# Reading an antibody interface with ribosomal protein bS16

The starting design is an antibody Fv modelled against bS16, a protein of the small ribosomal subunit, from Spiroplasma. Nothing here rests on measurement: structures and outcomes alike are predictions.

Target sequence: MVKLRLKRAGKKRAAFYRIVASDARVKRDGEYIELVGTYNPINGEVQLKKDIALKWLQQGAQPTDTVRNLLSKEGVLTDLHNVKLENKKNAPKKDKPAKKAAPKKAVAPKKAAPKKEAEVKEEAAAE

Starting design: VH: QVQLVQSGAEVKKPGASVKVSCKASGYTDTYGETHWVRQAPGQGLEWMGYISTYFGSAKYNEKFKGKATMTSDTSASTAYMELSSLRSDDTAVYYCARTSGTYLNFYYWGQGTTVTVSS VL: DIVMTQSPSTLSASVGDRVTITCKASQSKIGEEAWYQQKPGKAPKLLISDDDYRFSGVPSRFSGSGSGTEFTLTISSLQPDDFATYFCQQNRIDSSTFGQGTKLEIK

Numbering runs sequentially along each chain, without an antibody numbering scheme. Heavy CDR-H1 and CDR-H3 form backbone hydrogen bonds with target Ile33 and Tyr32, while heavy Tyr54 and Phe55 lie against the target helix carrying Trp56. Light Ile93 rests on the target's strands. Salt bridges join heavy Glu33 to target Lys49, and light Glu32, Glu33 and Asp52 to target Arg18, Lys11 and Lys12, respectively. Each variant is compared with the working design, the best so far.

## 1. Light Ile93→Trp

For light Ile93→Trp, predicted binding shows a large loss relative to the starting design. In CDR-L3, the isoleucine sits against target Leu35, Gly37, Gln47 and Lys49. With tryptophan, the antibody cannot be placed reliably, suggesting that the broad ring fits poorly there.

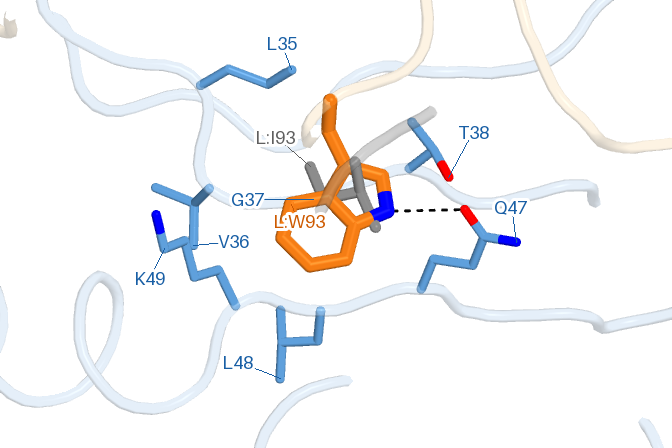
Light Ile93→Trp is shown with the old side chain gray, the new one orange, and target residues including Leu35, Gly37, Gln47 and Lys49 blue. Each close-up shows one of several predicted models, with close polar atoms joined by dashes; the text goes by what most predictions agree on, which may be fewer bonds.

## 2. Heavy Ser52→Thr

Heavy Ser52→Thr probably makes a better binder, according to the prediction. This CDR-H2 edit adds a methyl group and keeps the hydrogen bond to target Glu34. Heavy Gly101 gains a hydrogen bond to target Tyr32, while heavy Gly32 loses its bond to target Ile33, and light-chain contacts with target Gly10 and Lys11 lapse. Branching may steady the hydroxyl, though these mixed changes leave the cause uncertain. The edit is carried forward.

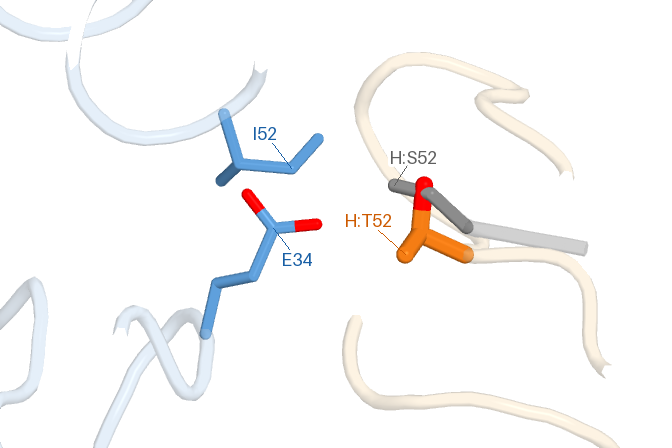
Heavy Ser52→Thr is shown with target Glu34 and Ile52.

## 3. Heavy Phe55→Leu

Computationally, the variant carrying heavy Phe55→Leu binds less favorably than the working design. The CDR-H2 phenylalanine covers target Ile52, Lys55, Trp56 and Gln59, whereas leucine yields no dependable binding arrangement. Both are hydrophobic, so this helical surface probably needs the ring's size or flatness too.

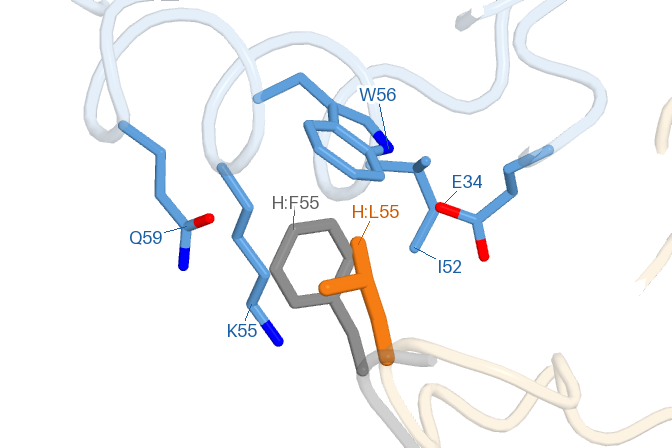
Heavy Phe55→Leu is overlaid on the earlier pose, beside target Ile52, Lys55, Trp56 and Gln59.

## 4. Heavy Tyr31→Asn

After heavy Tyr31→Asn, predicted affinity holds about steady. This CDR-H1 position trades contact with target Ile33 for target Tyr32 and Leu35. The antibody shifts, separating heavy Tyr50 from target Lys49 and light Ile30 from target Glu45. Gains and losses may cancel, and the tyrosine stays.

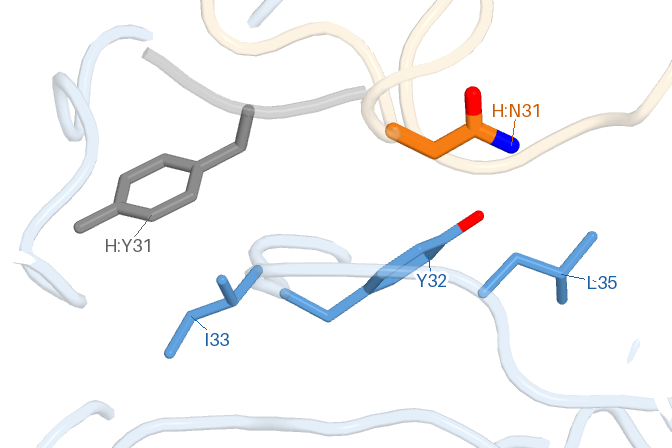
Heavy Tyr31→Asn appears with target Tyr32, Ile33 and Leu35, the old binder overlaid on the new pose.

## 5. Heavy Thr102→Ser

With heavy Thr102→Ser in place, modelled binding stays roughly level. The pose moves and this CDR-H3 residue now touches target Ala9 and Arg18, keeping its backbone hydrogen bond to the latter. That bond needs no methyl group, which may explain the tolerance. The edit is not kept.

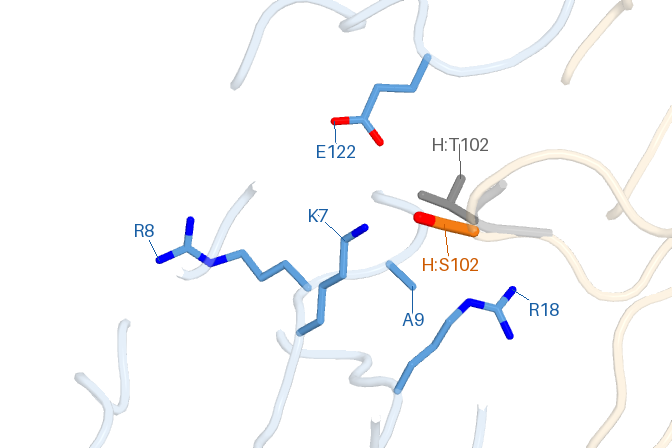
Heavy Thr102→Ser appears with target Lys7, Ala9 and Arg18, the old binder overlaid on the new pose.

## 6. Light Asp94→Trp

If tested, light Asp94→Trp is expected to come out behind the working design. The CDR-L3 aspartate only grazes target Leu48 and Lys49, yet tryptophan leaves the antibody's placement uncertain. Crowding beside light Ile93, or removal of a negative charge near a lysine, could be responsible.

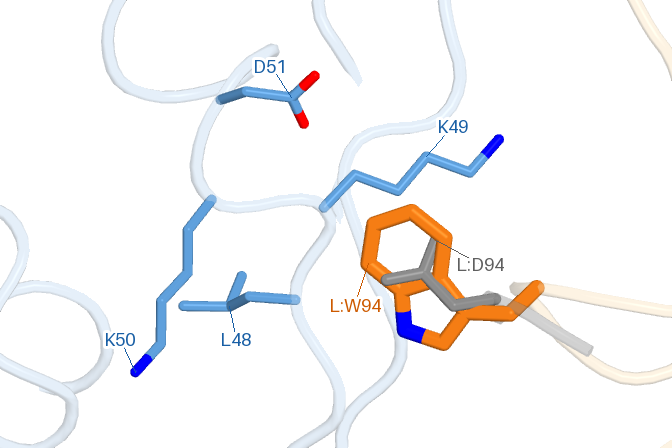
Light Asp94→Trp is shown with target Leu48, Lys49, Lys50 and Asp51.

## 7. Heavy Gly32→Arg

For heavy Gly32→Arg, the computed result is a gain in binding over the working design. The CDR-H1 glycine hardly reaches target Ile33, but arginine hydrogen-bonds to that residue's backbone and lies against target Glu34. In the shifted pose, heavy Thr30 meets target Glu31 and light Asp51 forms a salt bridge with target Arg13, while heavy Tyr31 leaves target Ile33. The additions apparently outweigh both that loss and the like charge of nearby target Lys111. The arginine joins the working design.

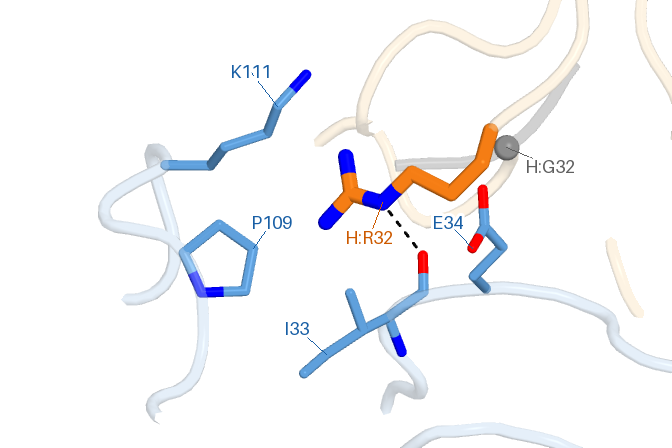
Heavy Gly32→Arg appears with target Ile33, Glu34 and Lys111, the old binder overlaid on the new pose.

## 8. Heavy Ser57→Thr

Heavy Ser57→Thr is probably neutral for predicted binding. This CDR-H2 position keeps its hydrogen bond to target Lys55 and picks up target Ile52. As the pose adjusts, light Asp94 meets target Lys49, but heavy Phe55 loses target Ile52, so the helix contact may simply have changed hands. The serine is retained.

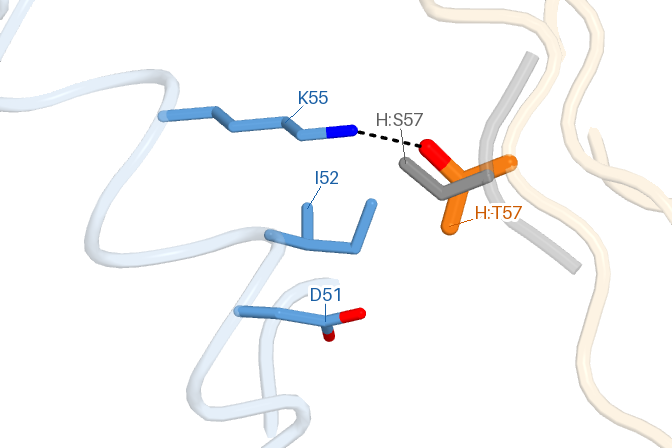
Heavy Ser57→Thr is shown with target Asp51, Ile52 and Lys55.

## 9. Light Ile93→Met

In the computation, the variant carrying light Ile93→Met binds far less favorably than the working design. Methionine touches the same residues as isoleucine and adds target Thr38, but the backbone hydrogen bond to target Gln47 disappears. The antibody moves, gaining contacts with target Phe16 and Lys12 while losing the target Glu31 contact and Arg13 salt bridge. A flexible, unbranched side chain may hold this loop less precisely.

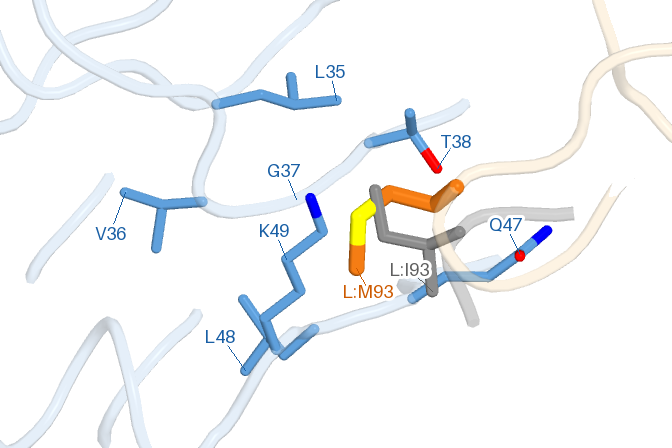
Light Ile93→Met is shown with target Leu35, Gly37, Thr38 and Gln47.

## 10. Light Phe55→Ala

As a result of light Phe55→Ala, predicted affinity decreases. Neither side chain at this CDR-L2 position makes lasting contact with the target, so direct contacts do not explain the loss. The pose does change, and the ring may support the antibody's own structure.

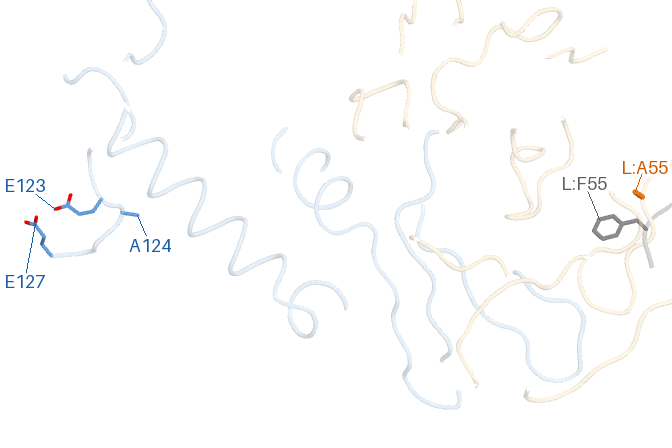
Light Phe55→Ala is shown with target Glu123, Ala124 and Glu127.

## 11. Heavy Ser100→Lys

With heavy Ser100→Lys in place, modelled binding rises sharply. In CDR-H3, serine merely brushes target Glu122, and lysine only skims target Glu127. As the antibody resettles, heavy Tyr31 gains packing and a backbone hydrogen bond with target Ile33, and heavy Arg32 bonds to target Tyr32. Heavy Thr30 and Ser57 release target Glu31 and Lys55. Attraction to the target's acidic tail or better seating of CDR-H1 may help, but the lysine's own contact hardly explains so large a gain. The edit is carried forward.

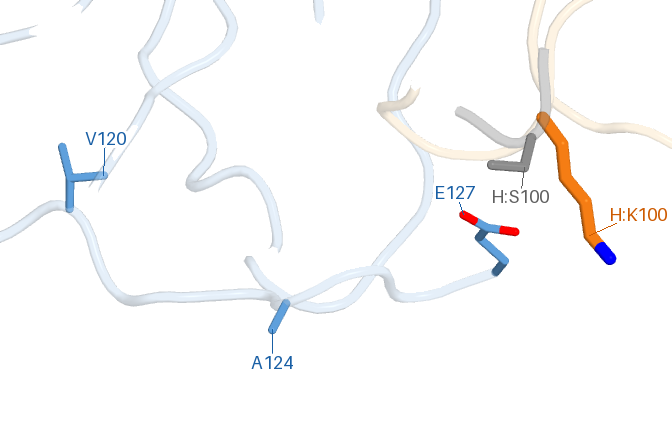
Heavy Ser100→Lys is shown with target Val120, Ala124 and Glu127.

## 12. Heavy Asp29→His

Heavy Asp29→His is expected to come out about level with the working design. The CDR-H1 aspartate sits near the like charge of target Glu31, whereas histidine, in a shifted pose, touches and hydrogen-bonds to it. The friendlier chemistry brings no clear benefit, perhaps because water competes for such bonds. The aspartate stays.

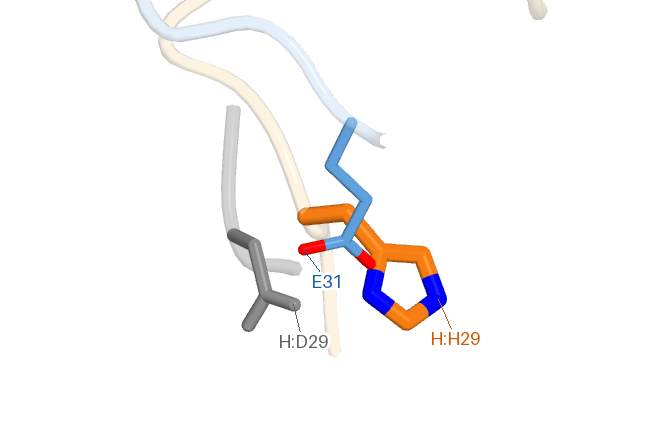
Heavy Asp29→His is shown with target Glu31.

## 13. Heavy Tyr54→Arg

For heavy Tyr54→Arg, computed binding shows a loss relative to the working design. Both CDR-H2 side chains lean on target Trp56, but the pose changes. Contacts form with target Tyr32, Lys55 and Ala9, while heavy Thr30 and Tyr31 lose their hydrogen bonds to the backbone of target Tyr32 and Ile33. Those backbone bonds may be worth more than their replacements.

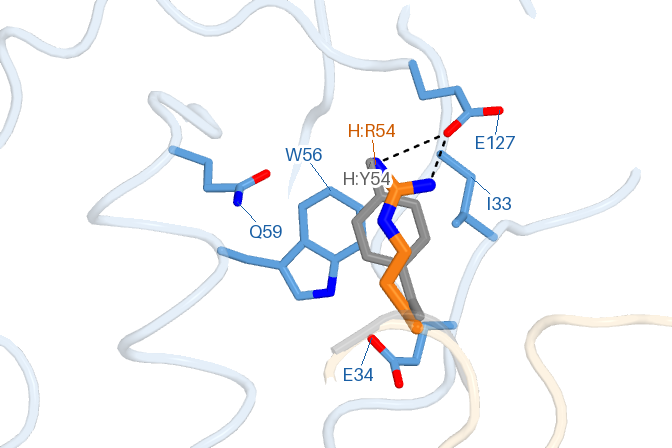
Heavy Tyr54→Arg is shown with target Ile33, Glu34, Trp56 and Gln59.

## 14. Light Ile93→Arg

Light Ile93→Arg is predicted to make a much worse binder. Isoleucine now spans target Leu35 to Gly37 and Gln47 to Lys49, with a backbone hydrogen bond to target Gln47. Arginine gives no trustworthy pose, plausibly because a long, positive side chain suits neither the hydrophobic patch nor target Lys49.

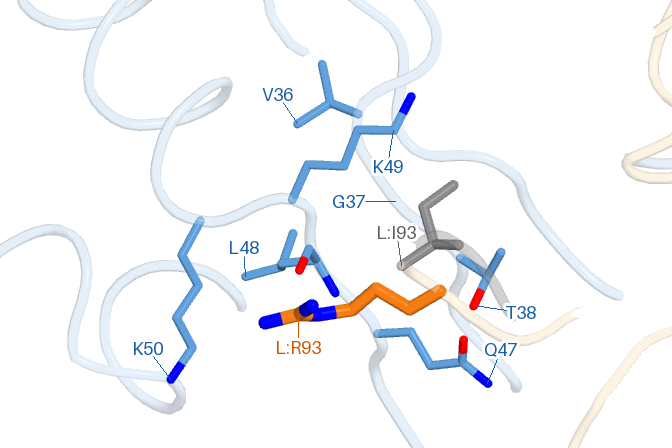
Light Ile93→Arg is overlaid on the earlier pose, beside target Val36, Gly37, Gln47 and Lys49.

## The final design and what the target wants

The best design carries heavy Ser52→Thr + heavy Gly32→Arg + heavy Ser100→Lys. It is predicted to bind far better than the start, with a confidently modelled interface.

Final design: VH: QVQLVQSGAEVKKPGASVKVSCKASGYTDTYRETHWVRQAPGQGLEWMGYITTYFGSAKYNEKFKGKATMTSDTSASTAYMELSSLRSDDTAVYYCARTKGTYLNFYYWGQGTTVTVSS VL: DIVMTQSPSTLSASVGDRVTITCKASQSKIGEEAWYQQKPGKAPKLLISDDDYRFSGVPSRFSGSGSGTEFTLTISSLQPDDFATYFCQQNRIDSSTFGQGTKLEIK

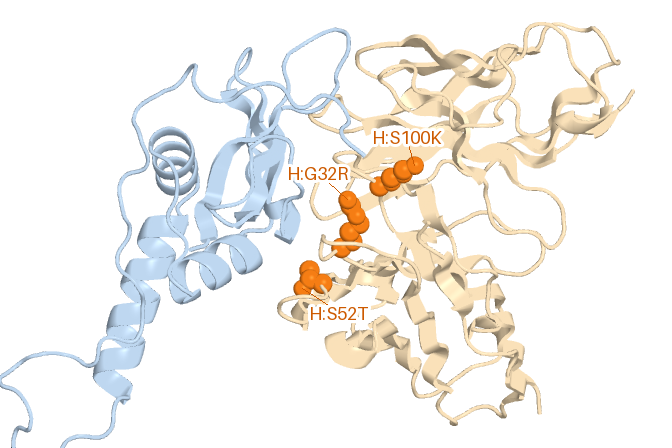
The final complex is shown with the target pale blue, the binder pale orange, and side chains that differ from the start as orange spheres.

The predictions favor a compact, branched hydrophobic residue, isoleucine, at light 93 against the target's strands, and aromatic rings at heavy 54 and 55 against its helix. They also favor threonine at heavy 52, arginine at heavy 32 and lysine at heavy 100, with CDR-H1 hydrogen-bonded along the backbone of target Tyr32 and Ile33. Acidic residues at heavy 33, light 32 and light 52 pair with target Lys49, Arg18 and Lys12, although no variant probes them.

The substitutions tried at heavy 29, 31, 57 and 102 make little predicted difference. The predictions argue against tryptophan at light 94, against removing the rings at heavy 54, heavy 55 or light 55, and most strongly against a bulkier, more flexible or positively charged residue at light 93.